Student: The target is a Cupin 2 conserved barrel domain-containing protein from Flavobacteriales, with this sequence: MKSTTIHTKGNWNAPWTNALKKAIEDARNNTQVGENLLMQTPDMKVWSIHLPVGQSLPFHKHNKPYFYVALNNGTSRSYHHDGHITETDYKKDDTKHFEHLNDENYFIHNLENIGTTELNFITVEYLKK

The starting design is a 63-residue minibinder: MSLRMRMILKEQKRLEKKLVKAIDKYMKAVHEGASPEKIQKRLDELIDAALEFFDHFRRYLGQ

Backbone model:
Amino acid sequence: MKSTTIHTKGNWNAPWTNALKKAIEDARNNTQVGENLLMQTPDMKVWSIHLPVGQSLPFHKHNKPYFYVALNNGTSRSYHHDGHITETDYKKDDTKHFEHLNDENYFIHNLENIGTTELNFITVEYLKK
Amino acid sequence: MSLRMRMILKEQKRLEKKLVKAIDKYMKAVHEGASPEKIQKRLDELIDAALEFFDHFRRYLGQ
């Protein structure tokens, strides 16, 4: 997995638009961090994400510890609520872990498939009281 | 209530337990700093369990 910052934090010039900034504002309470909620127990949620080429998972908030597994090779672009933009190249079986998220340490981003294949992920969120 | 529905929910419960167990084993291996080979084995088991559950979900639960 290789992630590249292609646009610096706090720089609200192009490619940012008013529509994108509004979408972040509208997502402040959107905790749907995947496409389908496959399973929920008292301790965890398991989500799937399936993105055809050119499709996006809308802006959503990560305020719980989680990890994801990339199920195939692909490339994404994510706009982040602090103004930075990343592009990520995935290899099958790549994982990323975010173990310190909470209501005071969170982020809001989207996920766009900018590659040439569909993108598929499994995302596991850990629920805290 | 039907026999068919009870069998679908029973299979769902079986697959849930399998997936939860696979996730727990994977995370245990990660937090213990297990060998790359063991972590990959647990990840493969997690992926297989998740794909099996996804097939069940698509067929019976998420349509």

Where on the target does it sit?

Tutor: Its two helices lie across a surface made mostly of strands. There the target offers nonpolar side chains, including L38, M39, M44, F67, V69, I122 and V124, along with polar ones such as S48, H50, D93, H97 and E99. The structures and binding effects we discuss are all computed predictions, not experimental findings.

Student: Should I expect F53->W in the binder to leave binding intact, or change it?

Tutor: Change it, much for the worse, according to the prediction. F53, on helix 2, rests against the target's L38 and M39. With tryptophan, the binder cannot be placed reliably, so there are no new contacts to read. The larger double ring may not fit there.

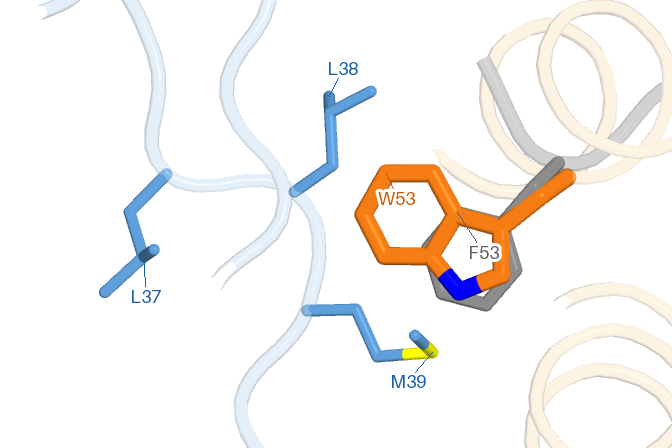
F53->W overlaid on the earlier pose near target L37, L38 and M39, with the old side chain gray, the new one orange and target residues blue. In every panel, a dashed line is a polar contact in that particular model; some don't hold up in repeat predictions, and the text doesn't count them.

Student: Can I order E16->Y without worrying about losing binding?

Tutor: No, predicted binding drops sharply. E16, on helix 1, lies against the target's M39, and the tyrosine design has no dependable binding position. Either the added ring or the lost negative charge could be responsible.

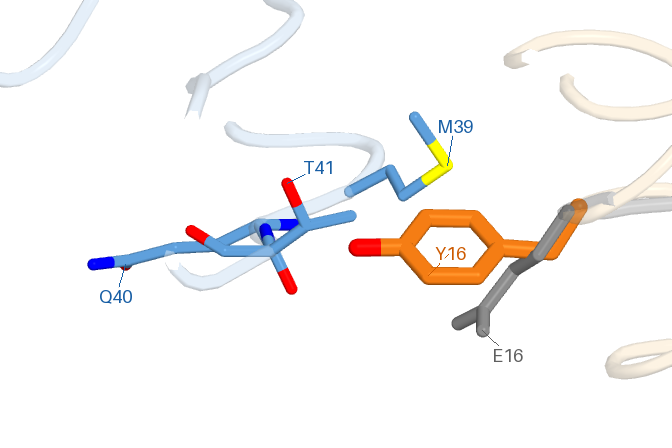
E16->Y overlaid on the earlier pose, with target M39, Q40 and T41.

Student: Would the binder's Q40->V disrupt binding?

Tutor: Yes, severe disruption is predicted. This helix 2 glutamine hydrogen-bonds to the target's D93. Valine makes no lasting contact with the target, and the binder shifts. A short nonpolar side chain cannot replace that bond, which probably helps hold the helix in position.

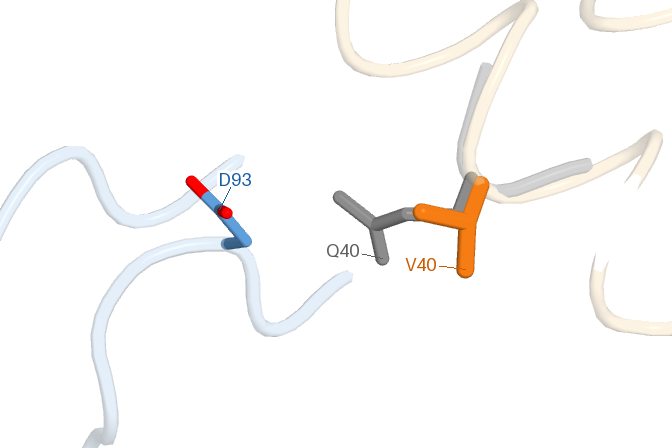
The binder's Q40->V, with target D93.

Student: Might the I23->E variant be expected to bind more poorly?

Tutor: Yes, far poorer binding is expected. I23, on helix 1, nestles among the target's M44, F67 and V124. With glutamate, no trustworthy arrangement emerges, plausibly because burying a charge among those nonpolar groups is costly.

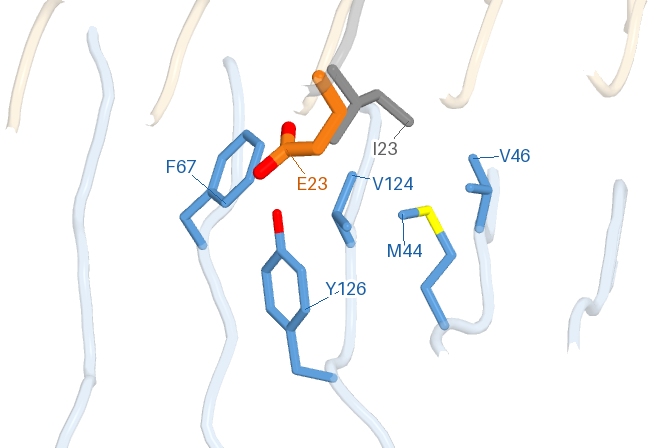
I23->E overlaid on the earlier pose, with target M44, V46, F67, V124 and Y126.

Student: Should I expect I23->V to preserve binding, or change it?

Tutor: Expect a change for the worse, though a smaller one than with glutamate. Valine keeps the contacts with the target's M44 and V124 but loses F67, while the binder's L19 picks up target V46. Being one carbon smaller, valine seems to fill the space less well in this design.

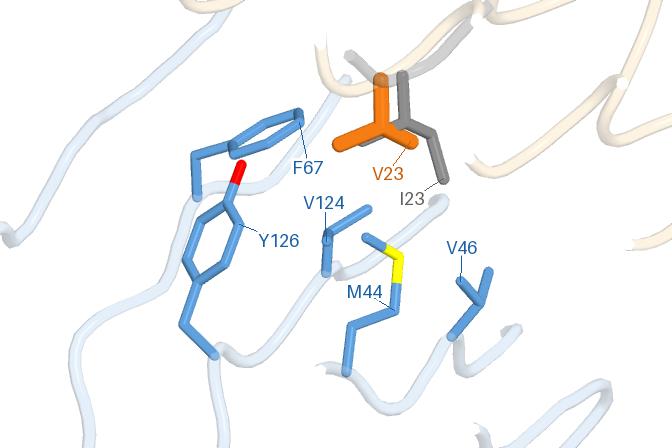
I23->V, with target M44, V46, F67, V124 and Y126.

Student: Can I order I47->R and count on keeping binding?

Tutor: No, binding likely falls a long way. I47, on helix 2, meets the target's V69 and the loop residue L71. The arginine design finds no reliable placement. A long, charged side chain is presumably a poor partner for that hydrophobic pair.

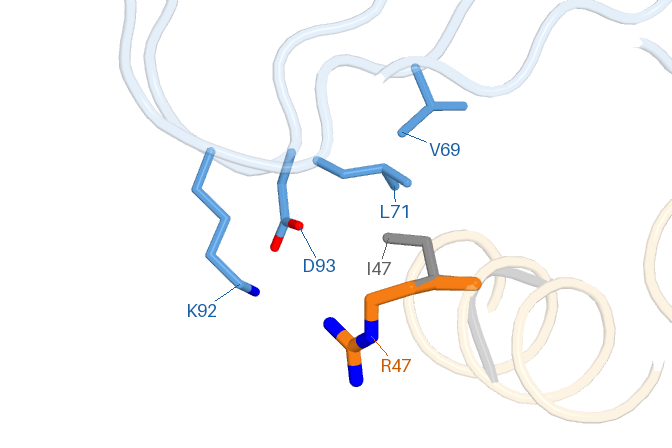
I47->R overlaid on the earlier pose, with target V69, L71, K92 and D93.

Student: Would Y26->W disrupt binding?

Tutor: Yes, modelled binding suffers greatly. Y26, on helix 1, lies against the target's F67 and H97 and also hydrogen-bonds to H97. Tryptophan leaves the complex uncertain. It is still aromatic, but bulkier and without the hydroxyl, so it may be unable to combine the packing with the bond.

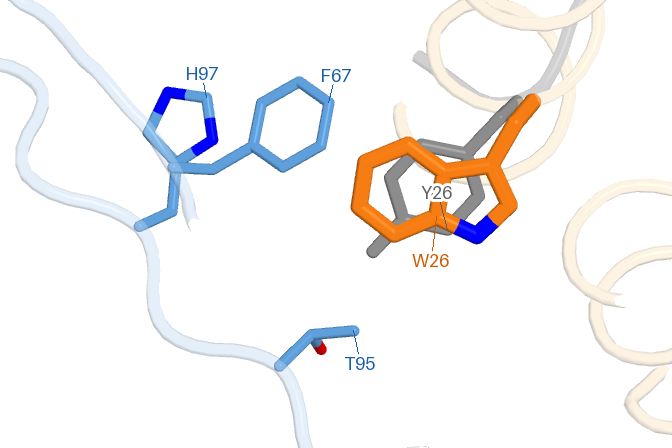
Y26->W, with target F67, T95 and H97.

Student: Might E16->I be expected to weaken binding?

Tutor: Yes, much weaker binding is expected. Isoleucine might seem a natural partner for the target's M39, which E16 touches, yet the binder no longer settles convincingly. Taken with tyrosine, this suggests that the glutamate offers something beyond nonpolar contact.

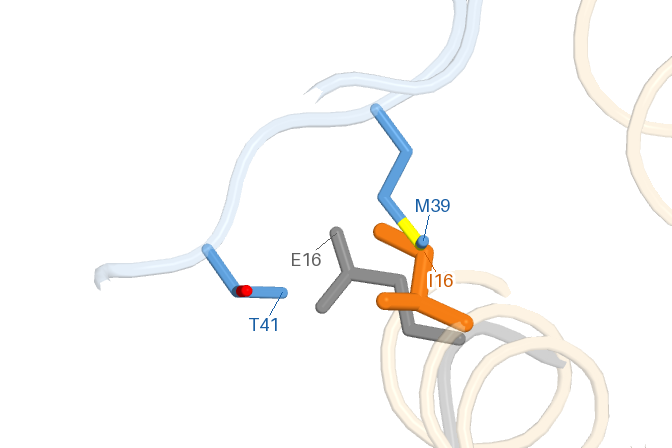
E16->I overlaid on the earlier pose, with target M39 and T41.

Student: Should I expect I23->Y to leave binding as it is?

Tutor: No, expect a large change for the worse. Where isoleucine fits against the target's M44, F67 and V124, tyrosine gives no credible bound arrangement. Its ring and hydroxyl are probably too much for a spot that seems to prefer a compact aliphatic group.

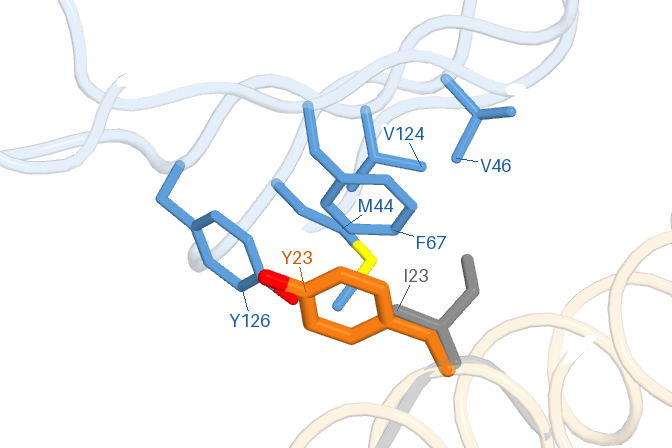
I23->Y overlaid on the earlier pose, with target M44, V46, F67, V124 and Y126.

Student: Can I order L43->A without risking binding?

Tutor: No, a steep drop is predicted. L43, on helix 2, spans the target's V69, D93 and T95. With alanine, the binder's position becomes doubtful. A lone methyl group probably cannot cover the strand surface that leucine does.

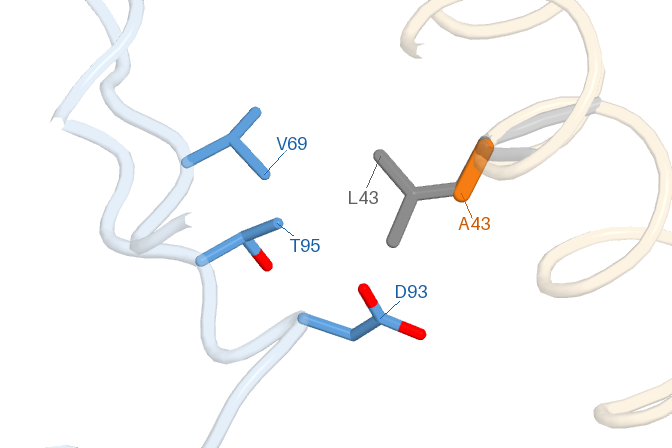
L43->A overlaid on the earlier pose, with target V69, D93 and T95.

Student: Would A50->L disrupt binding?

Tutor: No, predicted binding looks undisturbed. Alanine and leucine at this helix 2 position both touch the target's I122, and the binder's V30 gains a contact with target H97. There appears to be room for more bulk but no clear reward, so the alanine stays.

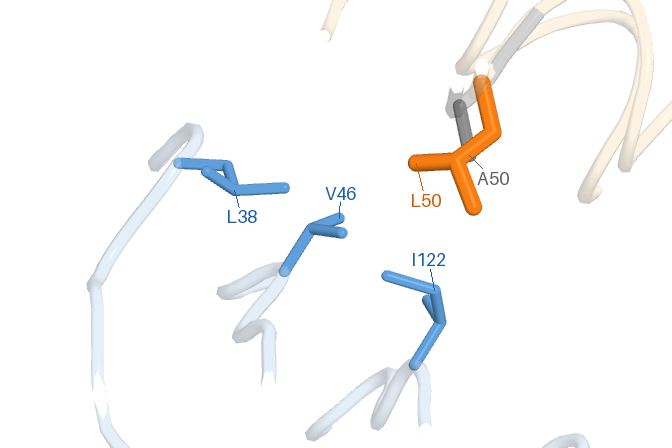
A50->L, with target L38, V46 and I122.

Student: Might the Y26->H variant bind more poorly?

Tutor: Yes, it is expected to bind far more poorly. Histidine can form hydrogen bonds, but this design has no well-defined placement. Its shorter reach may not reproduce tyrosine's contacts with the target's F67 and H97. Both a larger and a smaller ring fare badly, which suggests a specific fit.

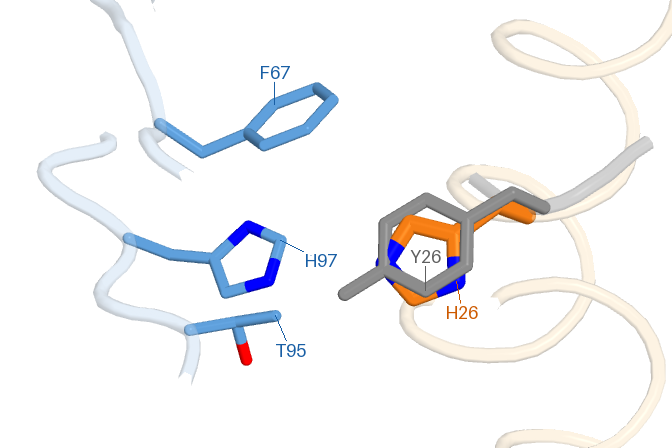
Y26->H, with target F67, T95 and H97.

Student: Should I expect M27->V to leave binding intact, or change it?

Tutor: Change it, for the worse, in the prediction. M27, on helix 1, reaches the target's F67 and H97. Valine keeps only F67, although the binder's V20 gains target M44. Methionine's length and flexibility probably let it serve both partners.

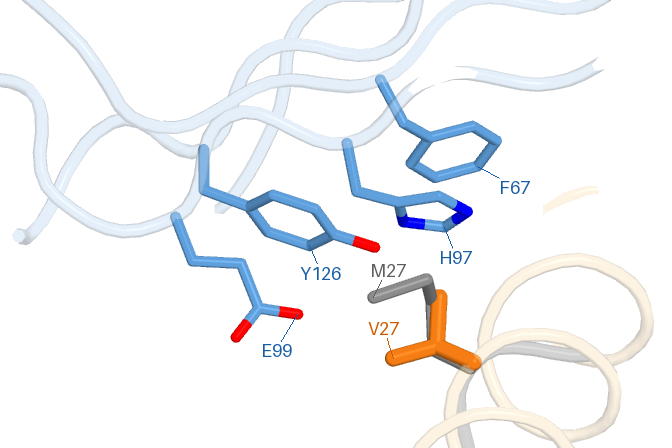
M27->V, with target F67, H97, E99 and Y126.

Student: Can I order E16->R without worrying about binding?

Tutor: No, binding is predicted to fall heavily. Arginine keeps the contact with target M39 and adds a hydrogen bond to the backbone of the target's Q40. The binder's M27 and V30 gain target Y126 and H97 respectively, while its F57 loses target L38. These contacts do not readily explain so large a fall. Tyrosine, isoleucine and arginine all remove a negative charge, which may be what matters.

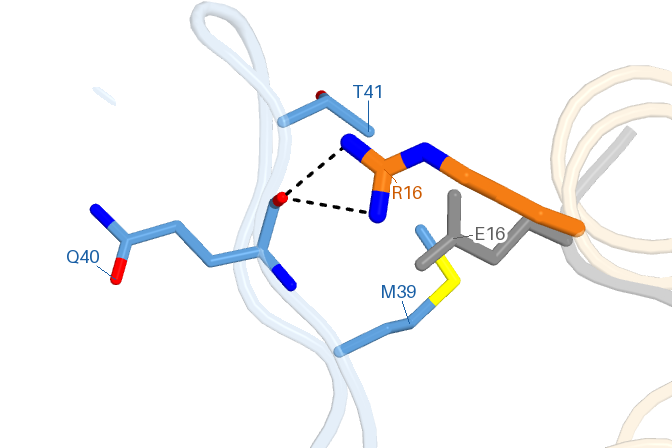
E16->R, with target M39, Q40 and T41.

Student: Would F53->L disrupt binding?

Tutor: No, it enhances predicted binding. Leucine stays against the target's L38 and gives up phenylalanine's contact with M39, while the binder's L19 gains target V46. Considering tryptophan too, a smaller nonpolar side chain may let the helices seat more comfortably. This takes over from the starting sequence as the best design so far, and L53 is carried forward.

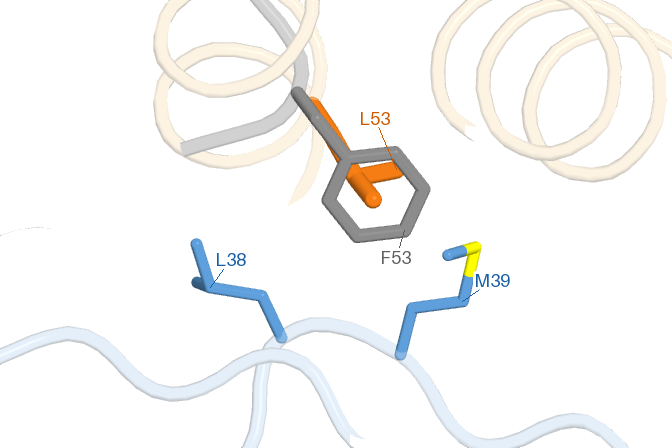
F53->L, with target L38 and M39.

Student: Might adding F54->E be expected to make that design bind more poorly?

Tutor: No; it is predicted to bind far better. F54, on helix 2, touches only the target's L38. Glutamate retains that contact, lies against target H50, and hydrogen-bonds to both S48 and H50. The binder's R58 also gains a hydrogen bond to H50. The likely explanation is that glutamate's carbon stem preserves some packing while its carboxylate engages polar groups that a phenyl ring leaves unused. With L53 and E54, this becomes the best design so far.

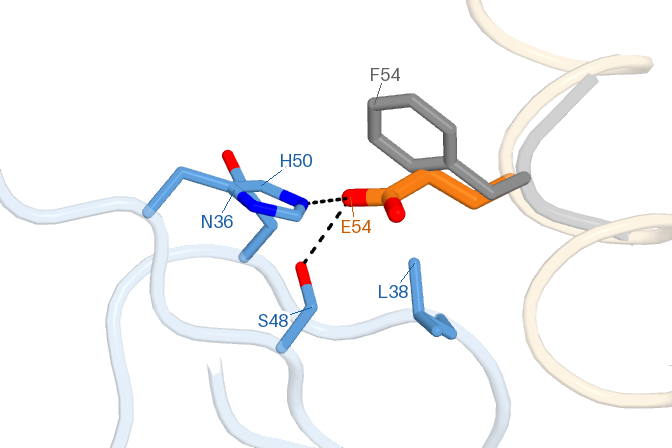
F54->E, with target N36, L38, S48 and H50.

Student: In that design, should I expect I23->V to leave binding intact, or change it?

Tutor: Leave it about intact, by the prediction. Both side chains touch the target's M44 and V124. Here isoleucine already lacks the contact with target F67, which may be why shortening it costs less than in the starting design. A replacement's effect can depend on the rest of the binder. With no clear gain, I23 stays.

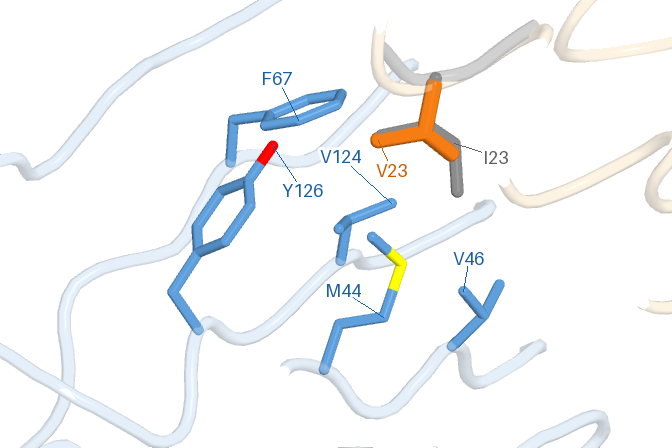
I23->V, with target M44, V46, F67, V124 and Y126.

Student: Can I order A50->V without fear of losing binding?

Tutor: Yes, predicted binding holds about steady. Valine touches the target's I122 as alanine does, and the binder's L46 now reaches I122 too. Meanwhile, target H50 loses its packing with the binder's E54 and its hydrogen bond with R58. The gains and losses may offset each other, and the replacement is not kept.

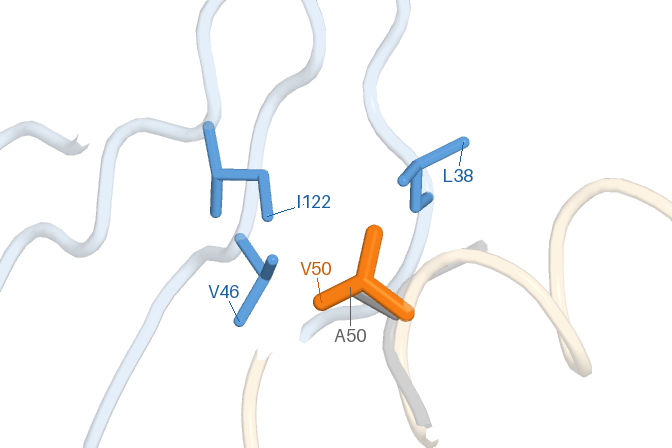
A50->V, with target L38, V46 and I122.

Student: Which design comes out best overall?

Tutor: The one carrying F53->L and F54->E. Its interface is modelled with confidence, and it is predicted to bind far better than the starting design. Its sequence is: MSLRMRMILKEQKRLEKKLVKAIDKYMKAVHEGASPEKIQKRLDELIDAALELEDHFRRYLGQ

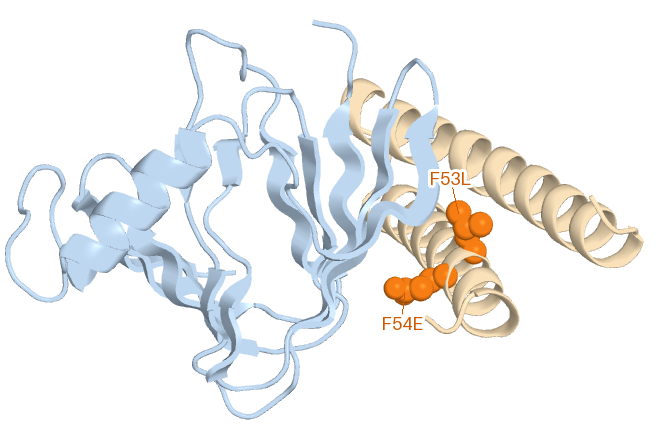
The whole final complex, with the target pale blue, the binder pale orange, and the side chains from F53->L and F54->E as orange spheres.

Student: So what does this target want from a binder?

Tutor: The predictions favor well-fitted nonpolar side chains on the strands, with hydrogen-bonding partners where the target turns polar. On helix 1, that means a compact aliphatic residue at 23 against target M44 and V124, with isoleucine the safer choice, and tyrosine at 26 and methionine at 27 against target F67 and H97. Glutamate is preferred at 16, though its contacts leave the reason open.

On helix 2, they favor glutamine at 40 to bond with target D93, leucine at 43 and isoleucine at 47 around target V69, and leucine over an aromatic ring at 53, beside target L38. The largest predicted gain comes from glutamate at 54, paired with target S48 and H50. Binder position 50 is more permissive, taking alanine, leucine or valine in the designs where each appears.

They argue against a charge at 23 or 47, large rings at 23 or 53, tryptophan or histidine at 26, shortening the side chains at 27, 40 or 43, and giving up the glutamate at 16, even when the replacement makes more contacts.